# Nanobody replacements at the surface of a biotin carboxyl carrier protein

The site on this target mixes two kinds of chemistry. Its strands and loops present nonpolar side chains, which favor burial, close beside charged and polar groups, which need water or a bonding partner. A binder has to cover the former without stranding the latter.

The target is the biotin carboxyl carrier protein subunit of acetyl-CoA carboxylase from a Porticoccaceae bacterium, and the binder is a nanobody. All structures and binding outcomes here are computed, not measured.

Target sequence: MRLHLKSHVAGQVWKLVTQVGDDILADQVILIVECMKMEIPIVSTTSGKLVELRVSEKDLLVENQTVAVLETGQ

Starting nanobody: QVQLQESGGGLVQAGGSLRLSCKASGILLSLYFTTWYRQAPGKERELVALITPGGGTYTVDSVKGRFTISRDNVQNTVYLEMNNLKPEDTAVYYCNAFDYAIMTGYWGQGTQVTVSS

The two are predicted to dock like this:
């Protein structure tokens, strides 16, 4: 099953912490968005394999934009 | 009333260690994203490390392997263990607790860390 990870804030991608192919744990930081001079982590709620990263560092994001896709065992 | 109190700063020789504490009252840090920031004179504030409500962590590359963030939910305290300190780590260190679902957050007043050569 594929899970879309979304940014809940508008901002700019500050750091990609993971890469496609990584095995992801629940609550693991996937990437960090800068919003209002604060670094806001985007985390996964479930475990799975990271199959897509749709953004690069410095990209501008809108609220609720899909930034990554996880393949889960469910 | 919400308060974040940093402690554990001070003067230390290069190569030394300190443990910073951020103790909260009025909120439970286990429900917040907790971040250590630092600011050296004349520089912008920068992220050092963060811990998520679920216990996930991130530490910036410049201090990875030397600094470790952790949380004690019983003591309602987030720590920053700093080892192998360098003069470049000299700054005021701030604790921030933030709930991004409601865009509400709190800052401590900071604790000075000074690393002499």
């Amino acid at each position: 099953m594929r899970l879309h990870l979304k940014s809940h804030v508008a901002g700019q991608v500050w750091k990609l912490v993971t890469q496609v192919g990584d095995d992801i744990l629940a609550d693991q930081v996937i990437l960090i968005v800068e919003c209002m001079k604060m670094e806001i982590p985007i985390v996964s709620t479930t475990s799975g394999k990271l199959v897509e990263l749709r953004v690069s560092e410095k990209d501008l994001l809108v609220e609720n934009q899909t930034v990554a896709v996880l393949e889960t065992g469910q | 009333q919400v308060q974040l109190q940093e402690s554990g700063g001070g003067l230390v020789q290069a190569g030394g260690s300190l443990r910073l504490s951020c103790k909260a009252s009025g909120i439970l840090l286990s429900l917040y994203f907790t971040t250590w920031y630092r600011q050296a004179p004349g520089k912008e504030r920068e992220l050092v490390a963060l811990i998520t409500p679920g216990g996930g962590t991130y530490t910036v590359d410049s201090v990875k392997g030397r600094f470790t963030i952790s949380r004690d939910n019983v003591q309602n305290t987030v720590y920053l263990e700093m080892n192998n300190l360098k003069p470049e780590d000299t700054a005021v260190y701030y604790c921030n607790a933030f709930d991004y679902a409601i865009m509400t957050g709190y800052w401590g007043q900071g604790t000075q860390v000074t690393v002499s050569s």

Numbering is sequential along each chain and follows no antibody scheme. At the start, binder Y58 covers target W14, K15, V17 and I32, while binder F33 and L50 meet target P41. Framework Y37 hydrogen-bonds to target E39, and the binder's CDR3 reaches target H8, V9, M38 and I40. Each candidate is built on, and compared with, the best design so far, called the template.

## L50F

The predicted binding verdict for L50F is a change for the worse. In CDR2, leucine touches target P41, whereas phenylalanine also reaches V29 and I32, and binder L47 gains target W14. The added contacts bring no benefit, perhaps because the rigid ring fits this space less well. The template keeps L50.

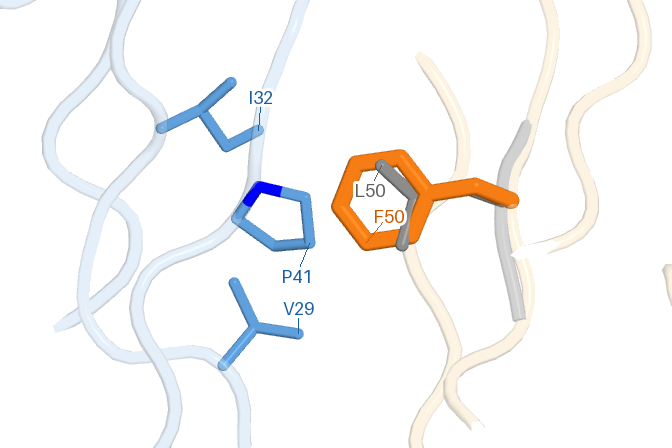
L50F near target V29, I32 and P41, with the old side chain gray, the new one orange and target residues blue. Only one of the repeated predictions is pictured each time, with dashes for its possible hydrogen bonds; some don't hold up in repeat predictions, and the text doesn't count them.

## D99L and Y100H

Together, D99L and Y100H are predicted to make the binder tighter than the template. CDR3 position 99 has no steady target contact with either side chain. At position 100, tyrosine touches target H8 and I40 and hydrogen-bonds to the E39 backbone, while histidine stays against H8 and bonds to its backbone instead.

Binder F98 gains target M36 and I40, and binder W107 gains M38, so the loop may settle better over this nonpolar patch. Neither replacement can be credited alone, and both enter the template.

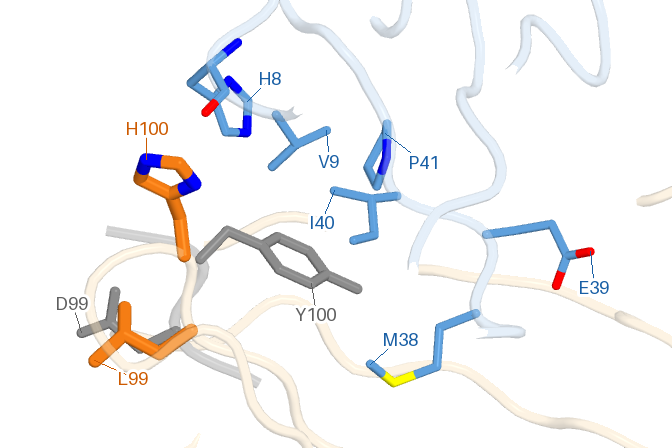
D99L and Y100H, with target H8, V9, M38, E39, I40 and P41.

## T104E

Put simply, T104E is expected to make the binder hold the target less tightly. Neither side chain at this CDR3 position contacts the target steadily. Binder H100 gains target I40, but binder F98 loses M36, which suggests an indirect effect on the loop. T104 stays.

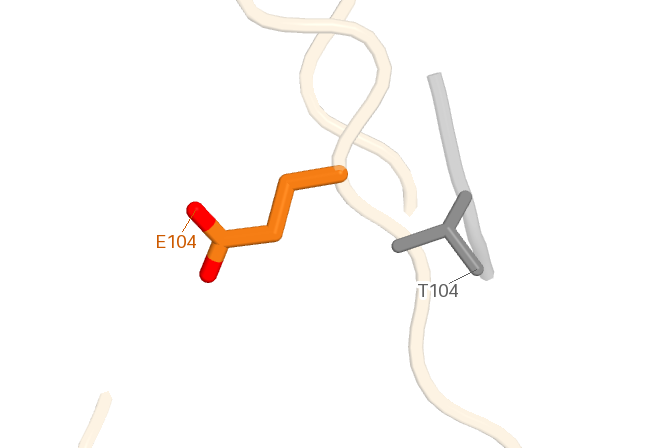
T104E, with no target residue close enough to draw.

## Y58F and G105S

The binder bearing Y58F and G105S is predicted to bind worse than the template. In CDR2, phenylalanine lacks tyrosine's hydroxyl but keeps target W14, V17 and I32 and adds K15. In CDR3, serine presses against target M38, which glycine only grazes.

Binder F98 loses target M36, and binder W107 loses M38. Either the missing hydroxyl or crowding near M38 could be responsible, and neither replacement is kept.

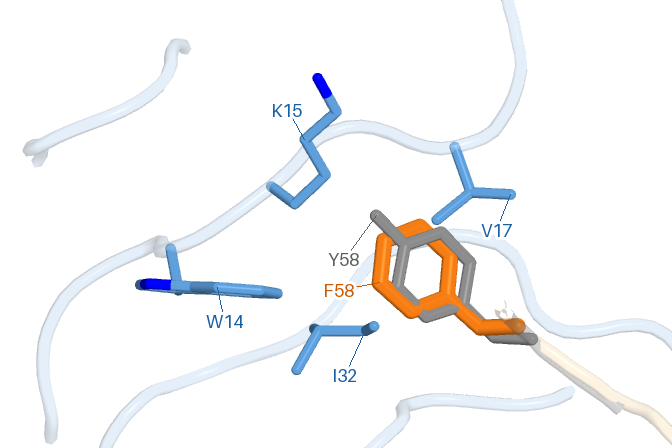
Y58F beside target W14, K15, V17 and I32.

## Y58K

With Y58K in place, the binder falls far below the template in predicted binding. Tyrosine lies across target W14, V17 and I32, but the lysine candidate cannot be placed reliably, so its contacts are unknown. A flexible cation is plausibly a poor substitute for a ring on this nonpolar patch, especially beside target K15. Y58 stays.

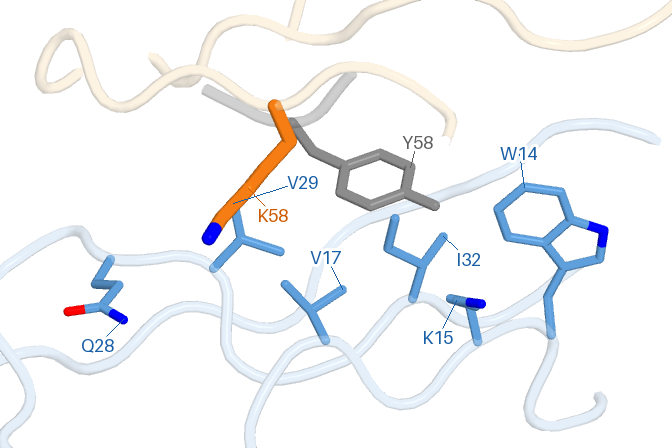
Y58K laid onto the earlier design's pose, near target W14, K15, V17 and I32.

## F98W

For F98W, the computed verdict is weaker binding. Phenylalanine in CDR3 touches target M36, M38 and I40. Tryptophan keeps M38 and I40 but trades M36 for P41, and binder W107 loses M38. The larger ring appears to suit the methionine-rich patch less well, and F98 is retained.

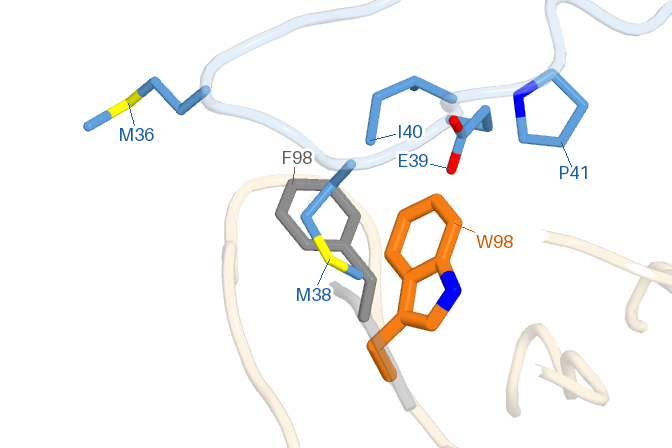
F98W among target M36, M38, I40 and P41.

## G54N and Y58R

G54N and Y58R make the binder far looser than the template in the prediction. In the template's CDR2, G54 grazes target D27 and Y58 covers W14, V17 and I32. The candidate has no dependable binding geometry. The result resembles that of Y58K, which points to loss of the ring, although G54N may contribute. Both are dropped.

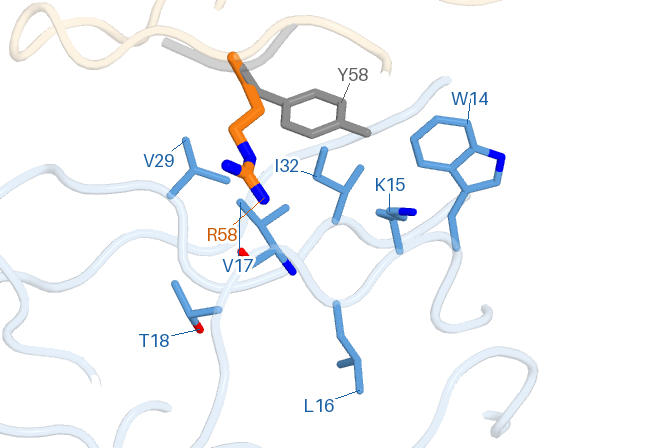
Y58R laid onto the earlier design's pose, near target W14, K15, V17 and I32.

## Y32A

In plain terms, Y32A is predicted to make the binder stick more tightly. Neither tyrosine nor alanine at this CDR1 position has a steady target contact, and elsewhere binder W107 loses target M38. The contacts do not explain the gain, though removing a bulky ring might let nearby loops settle. A32 enters the template.

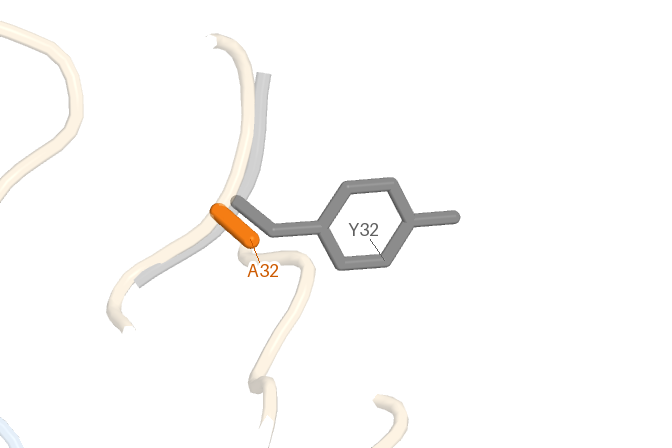
Y32A, with no target residue near enough to be shown.

## F33Y and H100Y

The binder carrying F33Y and H100Y is expected to bind about as well as the template. Either ring at CDR1 position 33 rests against target P41. At position 100, histidine now simply touches target H8, and tyrosine adds I40.

Both replacements may be neutral, or their effects may cancel. The result hints that histidine is not the whole source of the gain from D99L and Y100H. The template is unchanged.

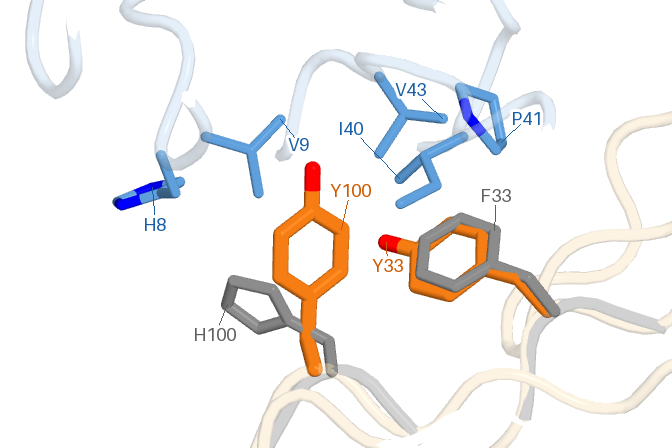
F33Y and H100Y, with target H8, V9, I40, P41 and V43.

## T52S and G54Y

With T52S and G54Y in CDR2, predicted binding trails the template by a wide margin. Threonine sits against target V43, whereas serine, lacking the methyl group, scarcely reaches it. Tyrosine meets target D27, which glycine only brushes. Lost nonpolar contact and a bulky ring beside a carboxylate are both plausible costs, but they cannot be separated. Neither replacement is kept.

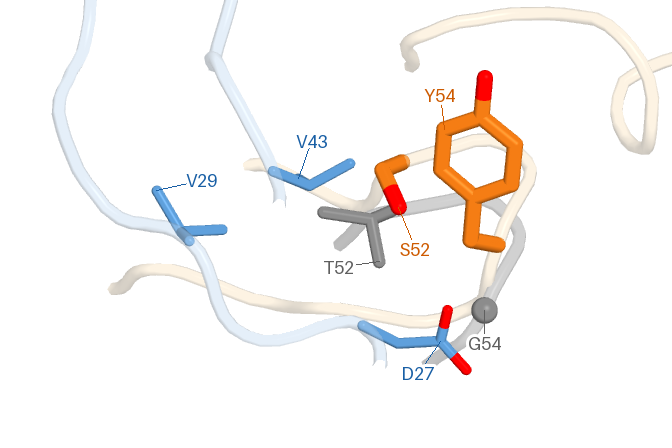
T52S and G54Y near target D27, V29 and V43.

## T52L

The modelled verdict on T52L is much weaker binding. Leucine keeps threonine's contact with target V43 and extends to D27, V29 and P41, while binder Y58 loses target W14. The longer side chain may act as a wedge, disturbing the aromatic contact elsewhere in CDR2. T52 stays.

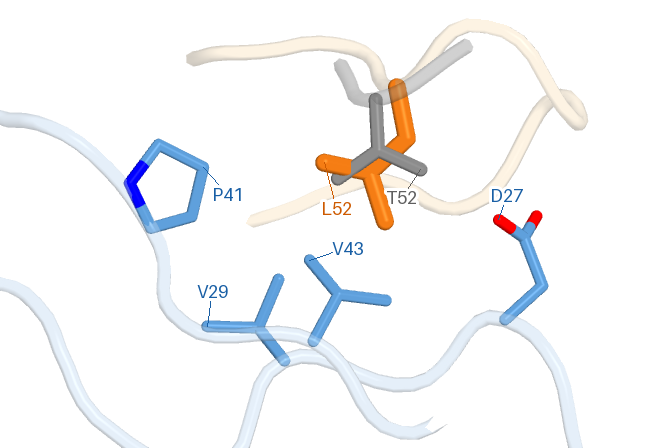
T52L among target D27, V29, P41 and V43.

## L50P and G54L

Relative to the template, L50P and G54L are predicted to give a looser binder. Proline retains leucine's contact with target P41, and the new L54 leans on target D27. Binder Y58 again loses target W14. Proline removes a backbone hydrogen-bond donor and replacing glycine limits backbone freedom, so either could distort CDR2. Both are discarded.

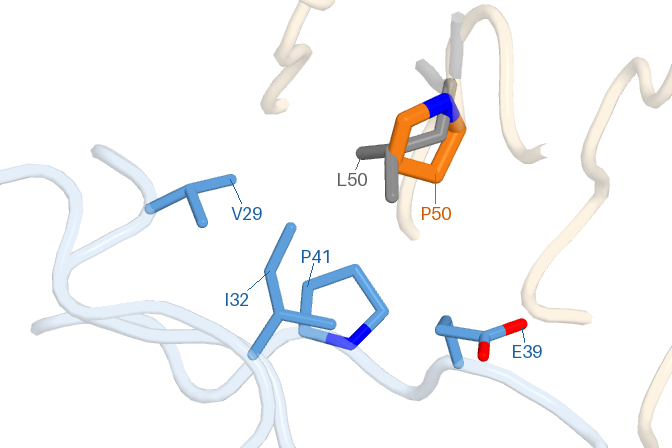
L50P beside target V29, I32, E39 and P41.

## L50M

Simply stated, L50M is expected to weaken the binder's hold. Methionine reaches target I32 and E39 as well as leucine's partner, P41. As with phenylalanine, wider reach does not help, which suggests that leucine's compact, branched shape matters more. L50 is retained.

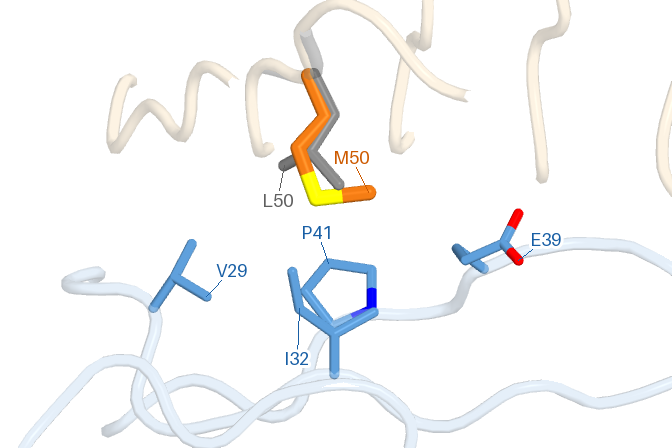
L50M near target V29, I32, E39 and P41.

## H100E

The binder bearing H100E is predicted to bind better than the template. Histidine only rests against target H8, while glutamate keeps that contact and adds a hydrogen bond. A carboxylate is a good acceptor for an imidazole NH, and attracts the ring further if it is protonated. This pairing probably accounts for the gain, and E100 enters the template.

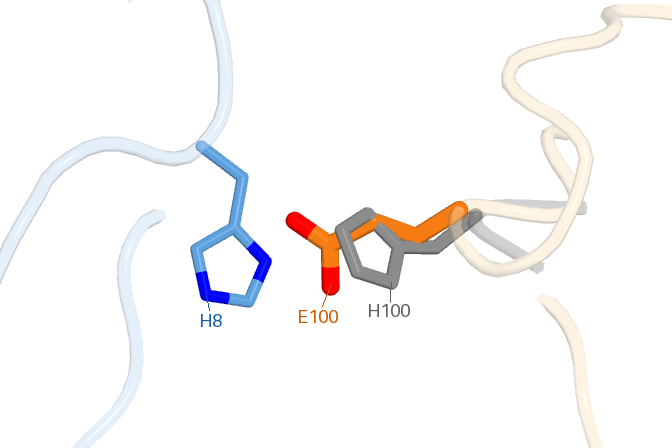
H100E beside target H8.

## Y58Q

With Y58Q in place, the binder is computed to perform far worse than the template. Tyrosine covers target W14, K15, V17 and I32. Glutamine keeps only V17 among these, moves to Q28 and V29, and hydrogen-bonds to the V29 backbone.

The binder as a whole shifts. Its F33 gains target V29 and V43, and its Y37 gives up the hydrogen bonds to target E39 while meeting W14, which binder L47 loses. Since a neutral side chain also fares badly, loss of the ring explains the results with lysine, arginine and glutamine better than charge alone does. Y58 stays.

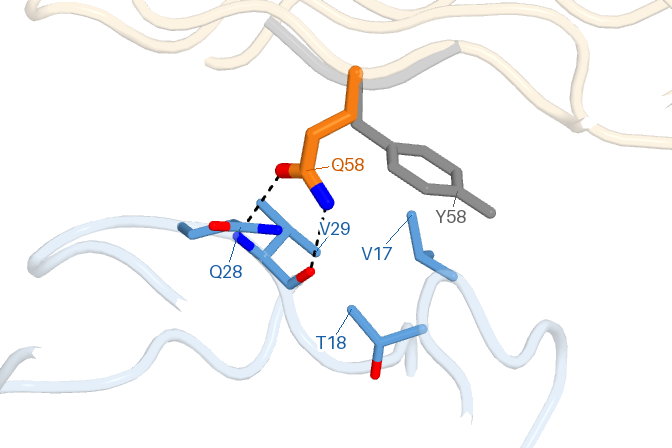
Y58Q with the old binder laid onto the new pose, near target V17, T18, Q28 and V29.

## F33K

The predicted verdict for F33K is reduced binding. Lysine keeps phenylalanine's contact with target P41 and hydrogen-bonds to the E39 backbone, but binder Y37 loses its own bond to that backbone. Binder T52 moves from target V43 to P41, and binder N96 loses target M38. A salt bridge between binder D61 and target K15 does not compensate. A ring probably suits the proline surface better, and F33 is kept.

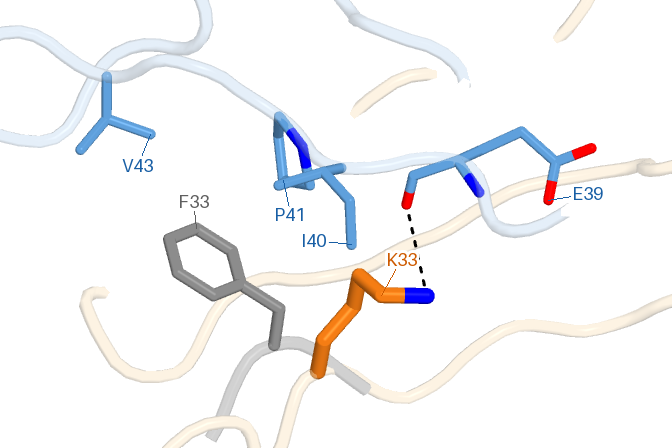
F33K near target E39, I40, P41 and V43.

## G105I

G105I is expected to make the binder much looser than the template. Isoleucine bears on target M38, which glycine hardly reaches, but binder N96 loses M38 and binder M103 loses target V9. The branched side chain may displace CDR3, consistent with the poorer candidate containing G105S. G105 remains.

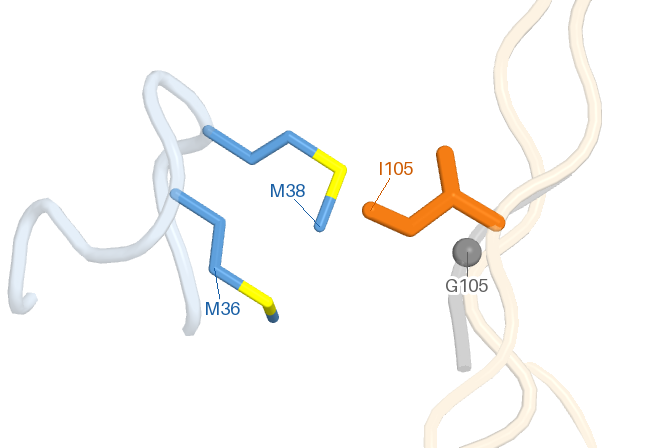
G105I beside target M36 and M38.

## The resulting design

The best design overall carries Y32A, D99L and Y100E, the last reached by way of histidine. Its predicted binding is far better than that of the starting nanobody, and its interface is modelled with confidence.

Final sequence: QVQLQESGGGLVQAGGSLRLSCKASGILLSLAFTTWYRQAPGKERELVALITPGGGTYTVDSVKGRFTISRDNVQNTVYLEMNNLKPEDTAVYYCNAFLEAIMTGYWGQGTQVTVSS

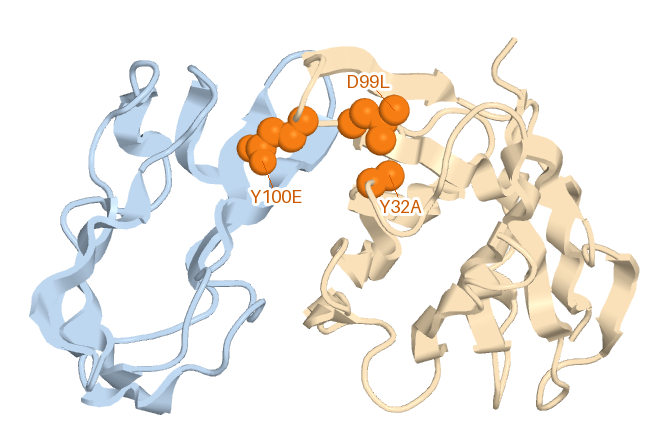
The whole final complex, with the target pale blue, the binder pale orange and side chains that differ from the start as orange spheres.

## What the predictions favor

The predictions favor an aromatic ring at binder position 58, with tyrosine the best supported, over target W14, K15, V17 and I32. Target P41 is well served by a ring at binder position 33 and leucine at 50, and target V43 by the compact T52. In the framework, binder Y37 hydrogen-bonds to target E39, and L47 touches W14 and E39.

In CDR3, the favored arrangement places F98 across target M36, M38 and I40, N96 against M38, and M103 against V9. Glutamate at binder position 100 gives target H8 a hydrogen-bond partner. Away from the interface, alanine is favored at binder position 32, while L99 is carried without separate evidence of benefit.

The predictions disfavor charged or flexible polar side chains at binder positions 33 and 58, glutamate at 104, and greater bulk or reach at 50, 52, 98 and 105. Glycine is also the safer choice at 54, although its replacements appear only in pairs. On this surface, added contacts often come with weaker predicted binding, particularly when they displace existing ones.